# Antibody Fv replacements against a bacterial DUF1232 domain-containing protein

Target sequence: MFMIFGFKRRKHPLPKFPPAIAPMFRQLCEALPEENIDEYKKEVEAALAAVREEAANNDRINLPLAEKLAERCMHLLSIYPELSEDKRALAIGAIRYFVVEEDPMSESKFAAGFDDDVKVMNHVLEELGLEDQYIELY

Starting Fv, with heavy chain (HC) and light chain (LC) each numbered sequentially: VH: EVQLVESGGGLVQPGGSLRLSCAASGFTISSYIIHWVRQAPGKGLEWVASISLRSGNIYYADSVKGRFTISADTSKNTAYLQMNSLRAEDTAVYYCARGTPLLLERALDYWGQGTLVTVSS VL: DIQMTQSPSSLSASVGDRVTITCRASQSIGSYLAWYQQKPGKAPKLLIYSASLLASGVPSRFSGSRSGTDFTLTISSLQPEDFATYYCQQYARSSPFTFGQGTKVEIK

Predicted complex (target, then binder):
Amino acid sequence: MFMIFGFKRRKHPLPKFPPAIAPMFRQLCEALPEENIDEYKKEVEAALAAVREEAANNDRINLPLAEKLAERCMHLLSIYPELSEDKRALAIGAIRYFVVEEDPMSESKFAAGFDDDVKVMNHVLEELGLEDQYIELY
Amino acid sequence: EVQLVESGGGLVQPGGSLRLSCAASGFTISSYIIHWVRQAPGKGLEWVASISLRSGNIYYADSVKGRFTISADTSKNTAYLQMNSLRAEDTAVYYCARGTPLLLERALDYWGQGTLVTVSS
Amino acid sequence: DIQMTQSPSSLSASVGDRVTITCRASQSIGSYLAWYQQKPGKAPKLLIYSASLLASGVPSRFSGSRSGTDFTLTISSLQPEDFATYYCQQYARSSPFTFGQGTKVEIK
């Protein structure tokens, strides 16, 4: 069991999962068909490409953080066939949160940065027992 | 082979009702998003409604909210569009389409042939 | 709502020509844009999704690109079967999805 051999260590306290985004995140958590993993990877790459394009015209964009988030999305997709259905739903939730641009405030992804994306991703990584892959906000 | 076949179109008077069906084959609708898109004669495409059976989320265009209801029967692998209080401006070819197997499932990779709805007094 | 403005509304071209169609979004949609081809009396067919990714079975002469809120569909060497109307569609929101008004590509 991974939890038996896992190092339950946090070098720093993680920020709490934001309560304002929890209802939206839960709606994103759907186990999608594994036979389409290559297409999901293409969508992650397209989302990162959009961030790179915006970063060329806006130095407030944290491109290194977005690149780390995309790397974790790709890792989740690489292990997706091995995940149980509930863990697949969590993985898709984190990946969807990275790729969606939906926001009541219209400019959220580029205006608000990626701090909430990191909190969502780290929450999912913890639920999957992948704490060694946390993204540091600092 | 993925196929979508619409049926139930026809001529109806303003204020009337019609129920459209979208029979799917070659895939299970419970794993996808089903959309209705319409095209008035000589005009462009207009999205009407969507249903995700997996999440239970349903969305409507403002022009049809309160009048149209999208639903599905997974045992028949069929989606439906109930259209009430029909108006002349609802005259169109109605397509059902499948959302692609993408993370957002909103791009439309397979379309039916369409069914014509004519609302005329 | 996000408006999609296509240009041109129509164009005439010869077989072998390079054809470019553009679509502009009224707000940021990232890469959540699709291109469809529709022939008279037929349903639309998906060509491009995620702004630049070719749908299954679509010939490689079709390509899509993005620059900010400007999106381009390019046909590198127009073929007889490519005379049709082309639509862009944004899907960056859960609703509404919006289409451009269409671009008709005709024989010169």
């Amino acid at each position: 069991m991974f939890m038996i051999f896992g190092f339950k260590r946090r070098k720093h306290p993680l920020p709490k999962f934001p309560p304002a985004i929890a209802p939206m995140f839960r709606q994103l958590c759907e186990a999608l068909p594994e036979e389409n993993i290559d297409e999901y990877k293409k969508e992650v790459e397209a989302a990162l490409a959009a961030v790179r394009e915006e970063a060329a015209n806006n130095d407030r964009i944290n491109l290194p953080l977005a690149e780390k988030l995309a790397e974790r999305c790709m890792h989740l997709l690489s292990i997706y066939p091995e995940l149980s259905e509930d863990k697949r739903a969590l993985a898709i939730g984190a990946i969807r949160y990275f790729v969606v641009e939906e926001d009541p405030m219209s400019e959220s992804k580029f205006a608000a940065g990626f701090d909430d994306d990191v909190k969502v991703m780290n929450h999912v990584l913890e639920e999957l027992g992948l704490e060694d892959q946390y993204i540091e906000l600092y | 082979e993925v196929q979508l076949v619409e049926s139930g179109g026809g001529l109806v008077q303003p204020g009337g009702s019609l129920r459209l069906s979208c029979a799917a084959s070659g895939f299970t609708i419970s794993s996808y998003i089903i959309h209705w898109v319409r095209q008035a004669p000589g005009k462009g495409l207009e999205w009407v409604a969507s249903i995700s059976l997996r999440s239970g989320n349903i969305y409507y265009a403002d022009s049809v909210k309160g009048r149209f209801t999208i639903s599905a029967d997974t045992s028949k692998n069929t989606a439906y569009l109930q259209m009430n209080s029909l108006r002349a401006e609802d005259t169109a070819v109605y397509y059902c389409a499948r959302g692609t197997p993408l993370l957002l499932e909103r791009a439309l990779d397979y379309w039916g042939q369409g069914t014509l709805v004519t609302v005329s007094s | 709502d996000i408006q999609m403005t296509q240009s041109p509304s129509s164009l005439s071209a010869s077989v072998g020509d390079r054809v470019t169609i553009t679509c502009r979004a009224s707000q940021s949609i990232g890469s959540y844009l699709a291109w469809y081809q529709q022939k008279p009396g037929k349903a639309p067919k998906l060509l491009i999704y995620s702004a630049s990714l070719l749908a299954s079975g679509v010939p490689s002469r079709f390509s899509g690109s993005r620059s900010g809120t400007d999106f381009t569909l390019t046909i590198s060497s127009l073929q007889p079967e490519d005379f049709a109307t082309y639509y862009c569609q944004q899907y960056a929101r859960s609703s509404p999805f919006t289409f451009g008004q269409g671009t008709k590509v005709e024989i010169k």

All structures and binding outcomes here came from prediction, with no experimental measurement.

## HC Glu105 to Gly, LC Tyr49 to Phe, LC Ser95 to Thr

These replacements, in CDR-H3, the LC framework and CDR-L3 respectively, lowered predicted affinity. Neither the mutant nor the starting Fv had a reliable pose, so contacts offered no explanation. The starting Fv remained the parent sequence.

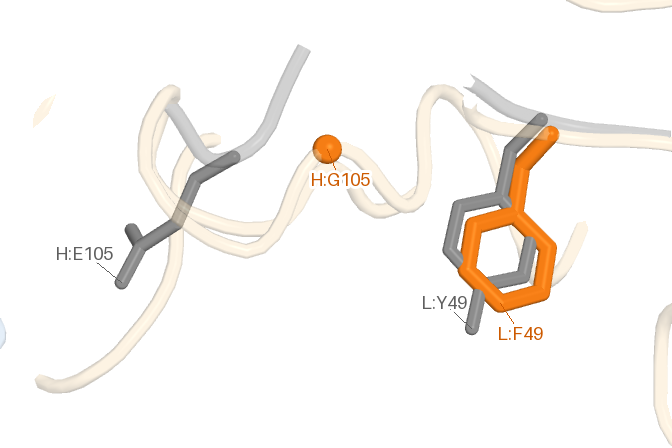
LC Tyr49 to Phe and HC Glu105 to Gly, with no target residue in range; close-ups show old side chains in gray, new ones in orange and target residues in blue. Here and below, any dashes link polar atoms that lie close in one sampled model; the text follows the consensus of the predictions, so the two can differ.

## HC Arg54 to Lys, LC Gly30 to Ala, LC Ser50 to Leu

With these replacements in CDR-H2, CDR-L1 and CDR-L2, the modelled interface improved greatly, and a credible pose emerged. HC Lys54 formed a salt bridge with target Glu30, although it lay near the like charge of target Arg96. LC Ala30 packed against target Ala50 and Met105, and LC Leu50 against target Glu43. The added nonpolar surface may have helped seat the light chain, but individual contributions could not be separated. This mutant became the parent sequence.

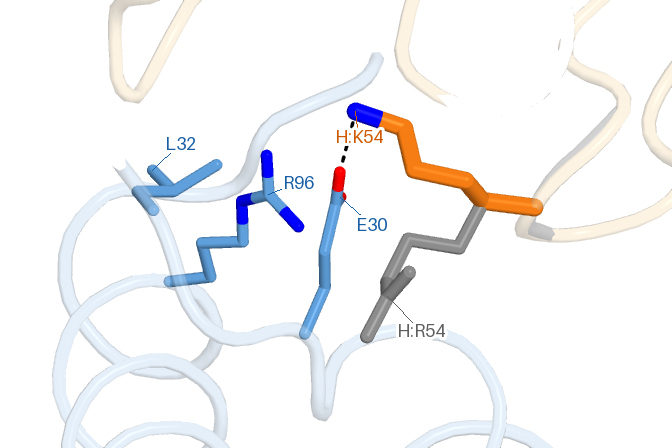
HC Arg54 to Lys, with target Glu30, Leu32 and Arg96.

## HC Glu105 to Ser

Predicted affinity was lower with Ser at this CDR-H3 position. HC Glu105 had formed a salt bridge with target Arg96, while Ser made no stable contact. In this pose, the bridge apparently outweighed repulsion from nearby target Glu30. The replacement was dropped.

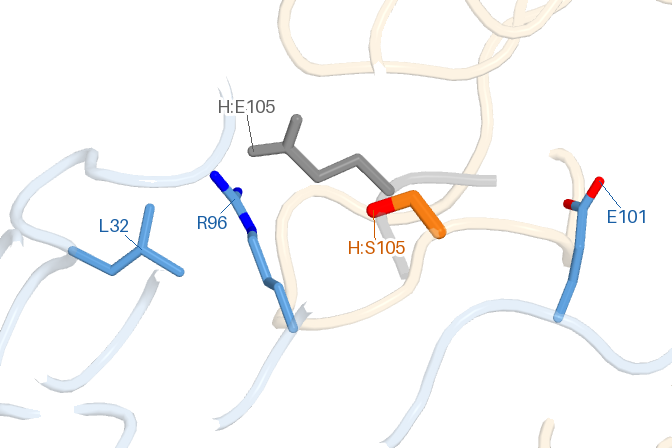
HC Glu105 to Ser, with target Leu32, Arg96 and Glu101.

## HC Gly99 to Thr

Thr in place of this CDR-H3 Gly raised predicted affinity and entered the parent sequence. Neither residue contacted the target consistently. Thr allows fewer backbone conformations than Gly and may have steadied the loop, though the contacts could not confirm this.

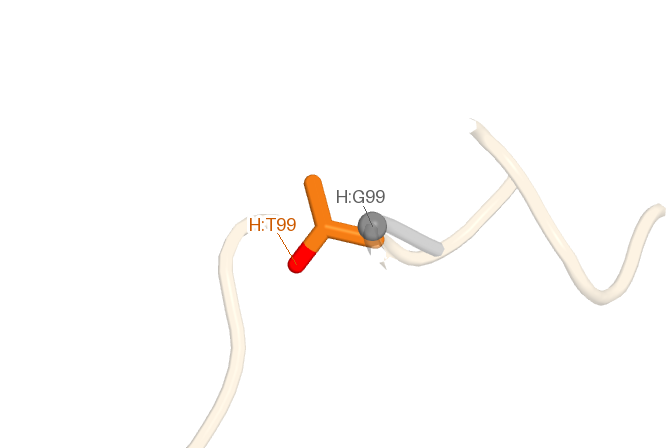
HC Gly99 to Thr, with no target residue close enough to draw.

## HC Leu103 to Asn, HC Arg106 to Tyr, LC Tyr32 to Asn

The modelled interface deteriorated sharply with these CDR-H3 and CDR-L1 replacements, and no reliable pose remained. HC Leu103 had packed against target Tyr40, Glu43, Ile92, Ile95, Arg96 and Val99, a largely nonpolar surface probably ill suited to Asn. LC Tyr32 had rested on target Pro104, while HC Arg106 only grazed target Val100. Losing the Leu was a plausible cause, though not an isolated one. The parent sequence was kept.

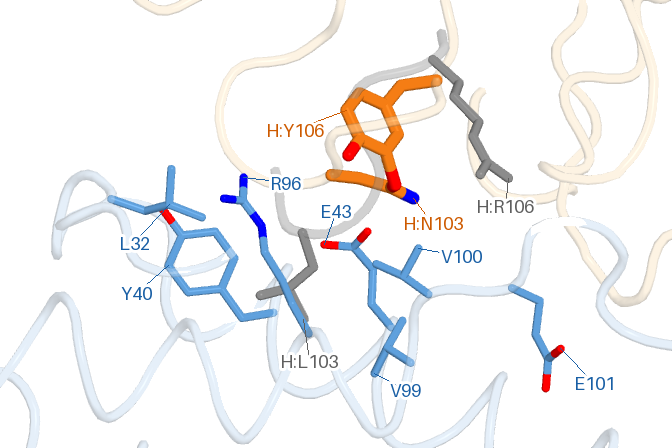
HC Leu103 to Asn and HC Arg106 to Tyr, overlaid on the parent pose near target Tyr40, Glu43, Arg96 and Val100.

## HC Ile29 to Phe

This CDR-H1 replacement gave much lower predicted affinity and was set aside. Neither Ile nor Phe made a lasting contact with the target, so the contacts left the loss unexplained.

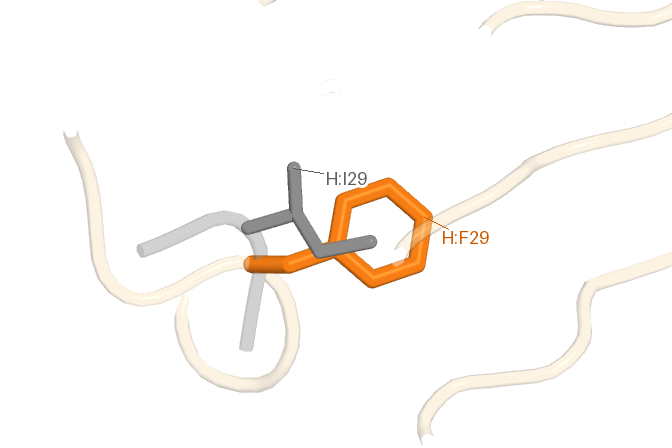
HC Ile29 to Phe, with no target residue in range.

## LC Tyr32 to Arg

Arg at this CDR-L1 position lowered predicted affinity greatly. The Tyr ring had packed on target Pro104, whereas Arg only brushed target Val100 and Glu102. The pose shifted, breaking the salt bridges from HC Lys54 to target Glu30 and from HC Glu105 to target Arg96. A new hydrogen bond from HC Lys54 to the target Ala31 backbone evidently did not compensate. The ring probably helped hold the pose, and Tyr was retained.

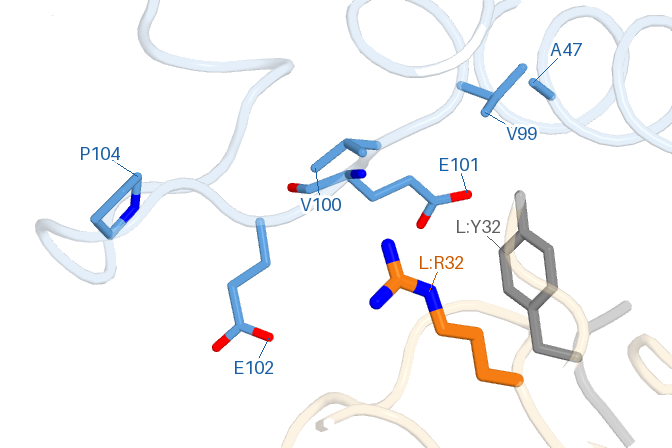
LC Tyr32 to Arg, with target Val100, Glu102 and Pro104.

## HC Leu103 to Ile, HC Leu104 to Tyr, LC Tyr49 to Phe

Two CDR-H3 replacements and one in the LC framework made the modelled interface deteriorate severely, leaving no dependable pose. Both leucines had hydrogen-bonded to target Glu43 through their backbones, with HC Leu104 also packing on target Val99 and Val100. LC Tyr49 had only skimmed target Glu39. Ile branches nearer the backbone and Tyr is bulkier, so either might have spoiled the loop's fit despite retaining hydrophobic surface. None was carried forward.

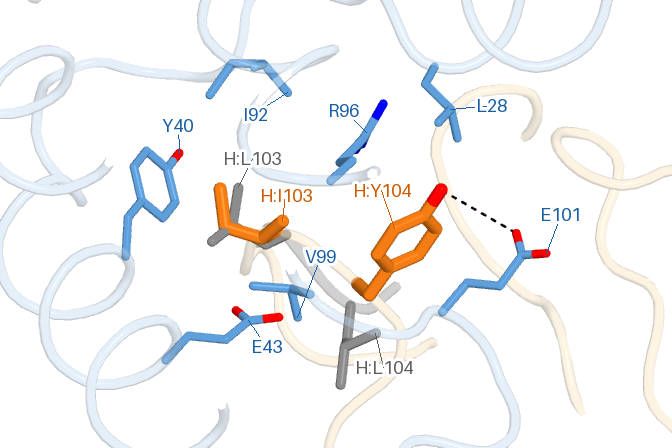
HC Leu103 to Ile and HC Leu104 to Tyr, with target Tyr40, Glu43, Ile92, Arg96 and Val99.

## LC Ser28 to Leu, LC Leu50 to Phe, LC Ser94 to Asn

Predicted affinity fell with one replacement in each light-chain CDR. LC Leu28 gained packing on target Met105, but LC Asn94 lost the Ser hydrogen bond to target Glu102. LC Leu50 had lain against target Lys42, Glu43 and Ala46, whereas Phe merely grazed target Val100. The pose moved, and HC Lys54 exchanged target Glu30 for Glu85. The light-chain losses seemingly outweighed the new contacts, and the parent sequence stood.

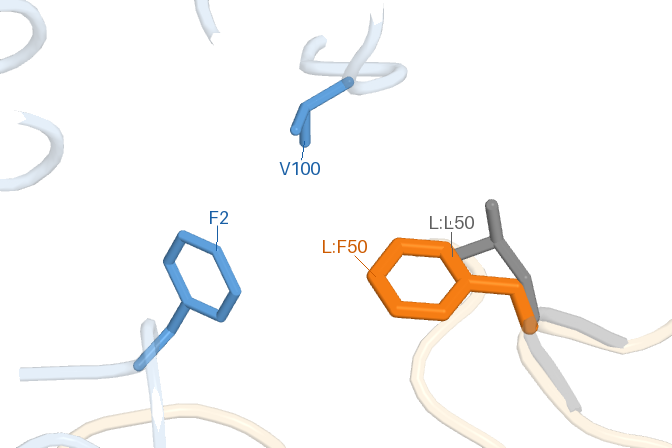
LC Leu50 to Phe, with target Phe2 and Val100.

## HC Glu105 to Ser

On the parent sequence carrying HC Thr99, this replacement gave much lower predicted affinity. Ser gave up the salt bridge to target Arg96 and made only glancing contact with target Glu43. HC Lys54 also lost its bridge to target Glu30, suggesting that the two charge pairs supported each other in this pose. Glu was kept.

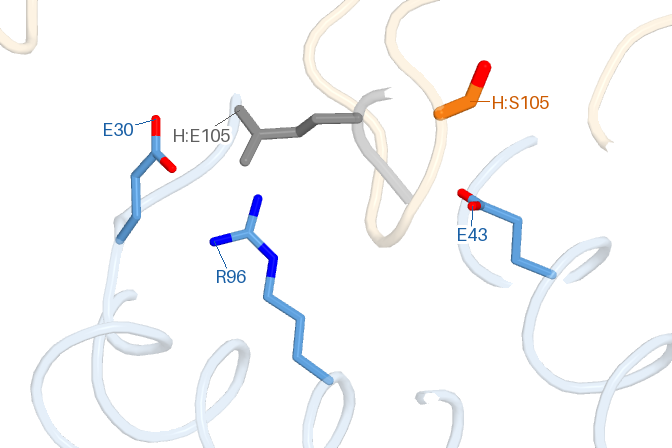
HC Glu105 to Ser, with target Glu30, Glu43 and Arg96.

## LC Phe97 to Tyr

The modelled interface deteriorated when this CDR-L3 ring gained a hydroxyl. Neither residue engaged the target steadily, so the contacts gave no reason. Phe stayed in the parent sequence.

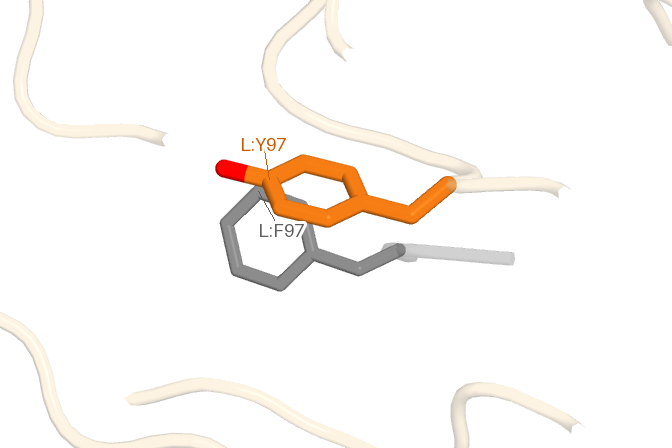
LC Phe97 to Tyr, with no target residue close enough to draw.

## HC Ile29 to Phe, HC Glu105 to Ser, LC Ala92 to Ser

Together, these CDR-H1, CDR-H3 and CDR-L3 replacements raised predicted affinity, and all entered the parent sequence. The pose shifted. HC Ser105 lacked the bridge to target Arg96 but hydrogen-bonded through its backbone to target Glu43. HC Tyr32 gained hydrogen bonds to target Glu35 and Asn36. HC Lys54 left target Glu30 and the repulsive Arg96, and bonded to the target Ala31 backbone.

HC Phe29 and LC Ser92 made no stable target contact, although LC Ala92 had grazed target Asp103 and Pro104. Both HC replacements had lowered predicted affinity alone, and the LC replacement was never tested alone. The gain probably reflected the rearranged interface and could not be credited to one residue.

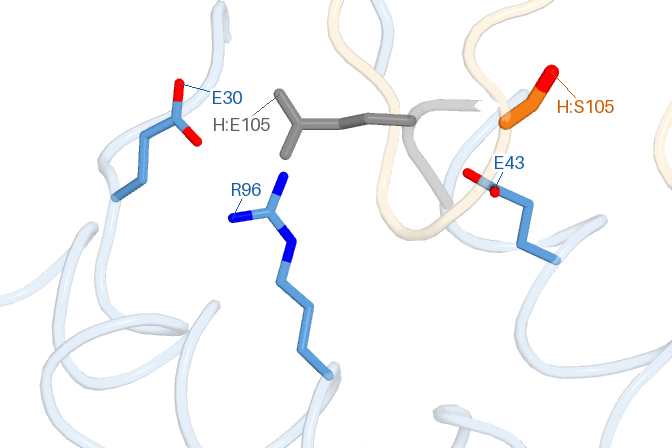
HC Glu105 to Ser, with target Glu30, Glu43 and Arg96.

## LC Tyr49 to Phe

Removing this framework hydroxyl lowered predicted affinity. In the shifted pose, LC Tyr49 had hydrogen-bonded to target Glu39 and Lys42, while Phe managed only slight contact with Glu39. Because the ring was preserved, the loss pointed to those hydrogen bonds. Tyr was retained.

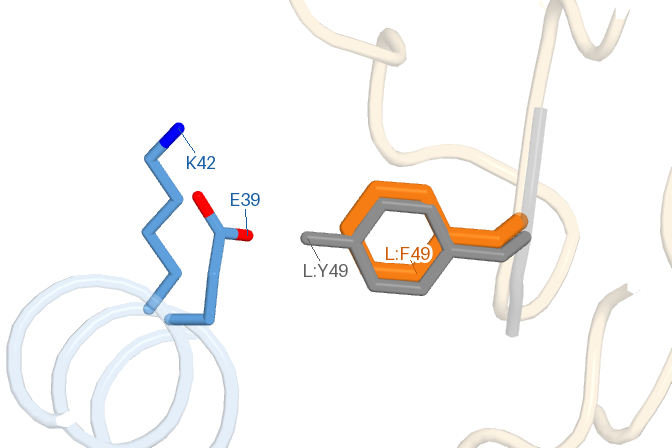
LC Tyr49 to Phe, with target Glu39 and Lys42.

## HC Leu102 to Ile, LC Ser28 to Thr, LC Tyr49 to Gln

Predicted affinity was far lower for this CDR-H3, CDR-L1 and framework mutant. HC Leu102 had packed on target Glu39, Tyr40 and Glu43 and made a backbone hydrogen bond to target Arg96; Ile kept only marginal contacts. LC Gln49, although polar, reproduced neither Tyr hydrogen bond. LC Thr28 gained a bond to target Glu53, but the pose moved and HC Lys54 lost both its bond to target Ala31 and its salt bridge with target Glu85. The mutant was discarded.

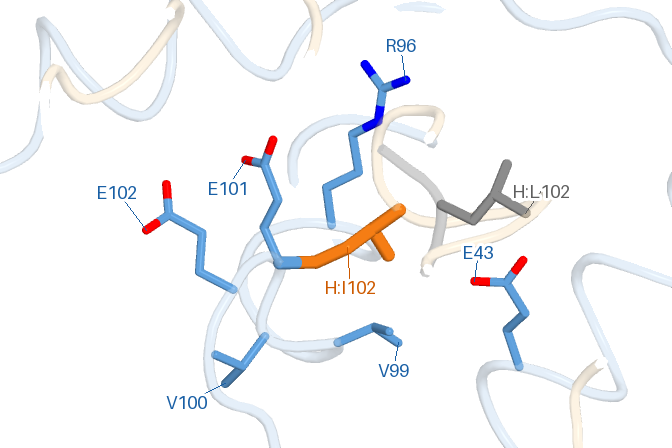
HC Leu102 to Ile, with target Glu43, Arg96, Val99 and Val100.

## HC Tyr32 to Thr, HC Leu102 to Met, LC Tyr49 to Leu

The modelled interface deteriorated greatly with these CDR-H1, CDR-H3 and framework replacements. HC Met102 preserved the Leu contacts, but HC Thr32 lost the hydrogen bonds to target Glu35 and Asn36, and LC Leu49 those to target Glu39 and Lys42. The pose shifted, and HC Lys54 again lost target Ala31 and Glu85. The missing tyrosines seemed the likelier cause, since Thr is much shorter and the Leu side chain cannot hydrogen-bond. The parent sequence was unchanged.

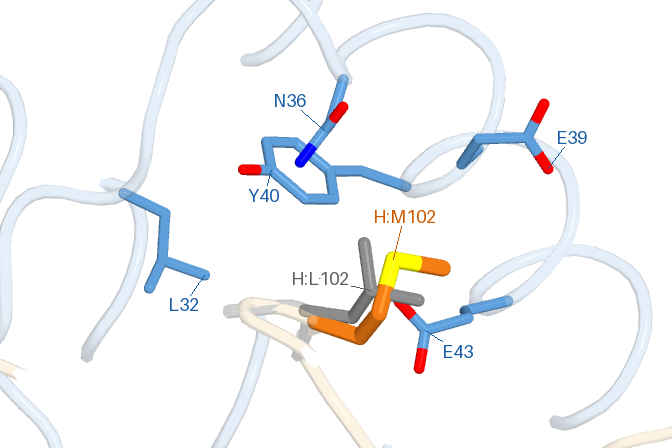
HC Leu102 to Met, with target Glu39, Tyr40 and Glu43.

## HC Leu102 to Ile, HC Leu103 to Met, LC Leu53 to Val

Replacing these leucines in CDR-H3 and CDR-L2 gave much lower predicted affinity and no trustworthy pose. The HC pair had packed around target Tyr40 and Glu43, and LC Leu53 against target Ala46. All the replacements were hydrophobic, suggesting that shape mattered at one or more of these sites. The leucines were kept.

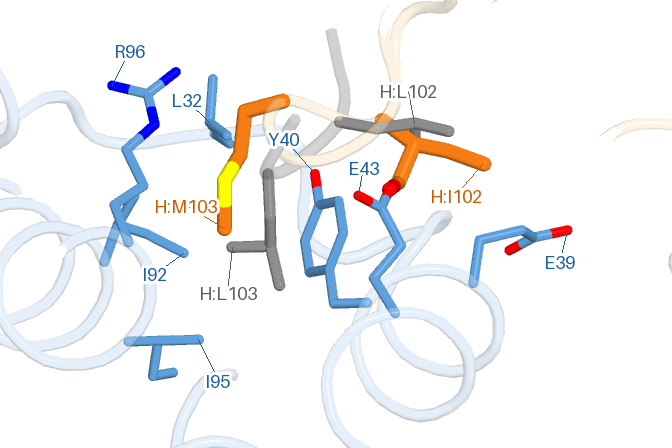
HC Leu102 to Ile and HC Leu103 to Met, with target Tyr40, Glu43, Ile92, Ile95 and Arg96.

## LC Ser28 to Tyr, LC Ala30 to Phe, LC Tyr32 to Ile

With these CDR-L1 replacements, the modelled interface deteriorated markedly. LC Phe30 extended the Ala packing on target Glu101 to Glu102, but LC Tyr28 and Ile32 lost their predecessors' light contacts with the same target loop. The salt bridge from framework LC Arg66 to target Glu101 also disappeared, perhaps because added bulk disturbed that acidic loop. The mutant was not adopted.

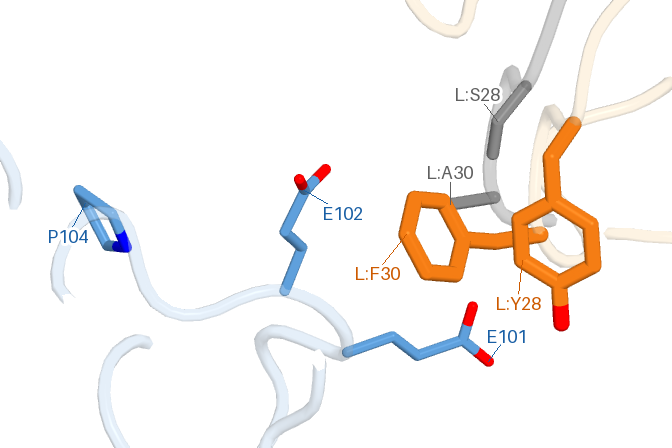
LC Ala30 to Phe and LC Ser28 to Tyr, with target Glu101, Glu102 and Pro104.

## The resulting design and what the predictions favored

The best design carried HC Phe29, Lys54, Thr99 and Ser105 with LC Ala30, Leu50 and Ser92. It had a confidently modelled interface and far higher predicted affinity than the starting Fv.

Its sequence: VH: EVQLVESGGGLVQPGGSLRLSCAASGFTFSSYIIHWVRQAPGKGLEWVASISLKSGNIYYADSVKGRFTISADTSKNTAYLQMNSLRAEDTAVYYCARTTPLLLSRALDYWGQGTLVTVSS VL: DIQMTQSPSSLSASVGDRVTITCRASQSIASYLAWYQQKPGKAPKLLIYLASLLASGVPSRFSGSRSGTDFTLTISSLQPEDFATYYCQQYSRSSPFTFGQGTKVEIK

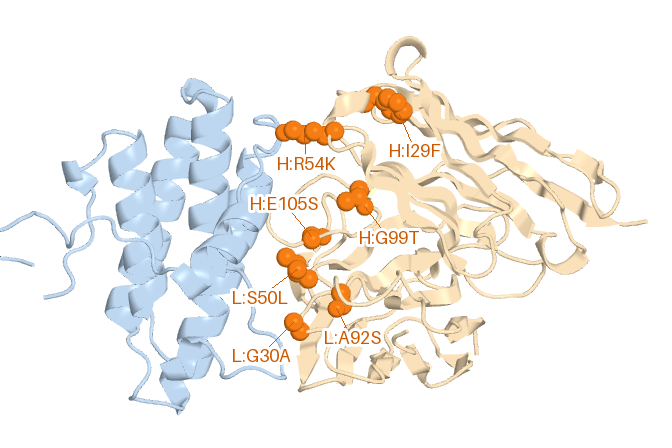
The whole final complex, with the target in pale blue, the binder in pale orange and side chains that differ from the start as orange spheres.

The predictions favored a leucine-rich CDR-H3. HC Leu102, Leu103 and Leu104 covered helical target residues including Tyr40, Ile92, Ile95 and Val99, while the loop's backbone bonded to target Glu43 and Arg96. Every mutant altering these leucines fared much worse, though each carried other replacements too. LC Leu50 and Leu53 added packing on target Glu43 and Ala46.

Around this core, the models favored polar side chains with reach: HC Tyr32 for target Glu35 and Asn36, LC Tyr49 for target Glu39 and Lys42, HC Lys54 for target Ala31 and Glu85, and LC Arg66 for target Glu101. Small LC Ala30 and Ser31 also fitted against that Glu101.

The predictions argued against removing the LC Tyr49 hydroxyl, giving up the ring at LC Tyr32 and, less certainly, crowding CDR-L1 or reshaping the core leucines. At HC position 105 the preference depended on context: Glu was favored while it paired with target Arg96, and Ser only alongside HC Phe29 and LC Ser92 in the shifted pose.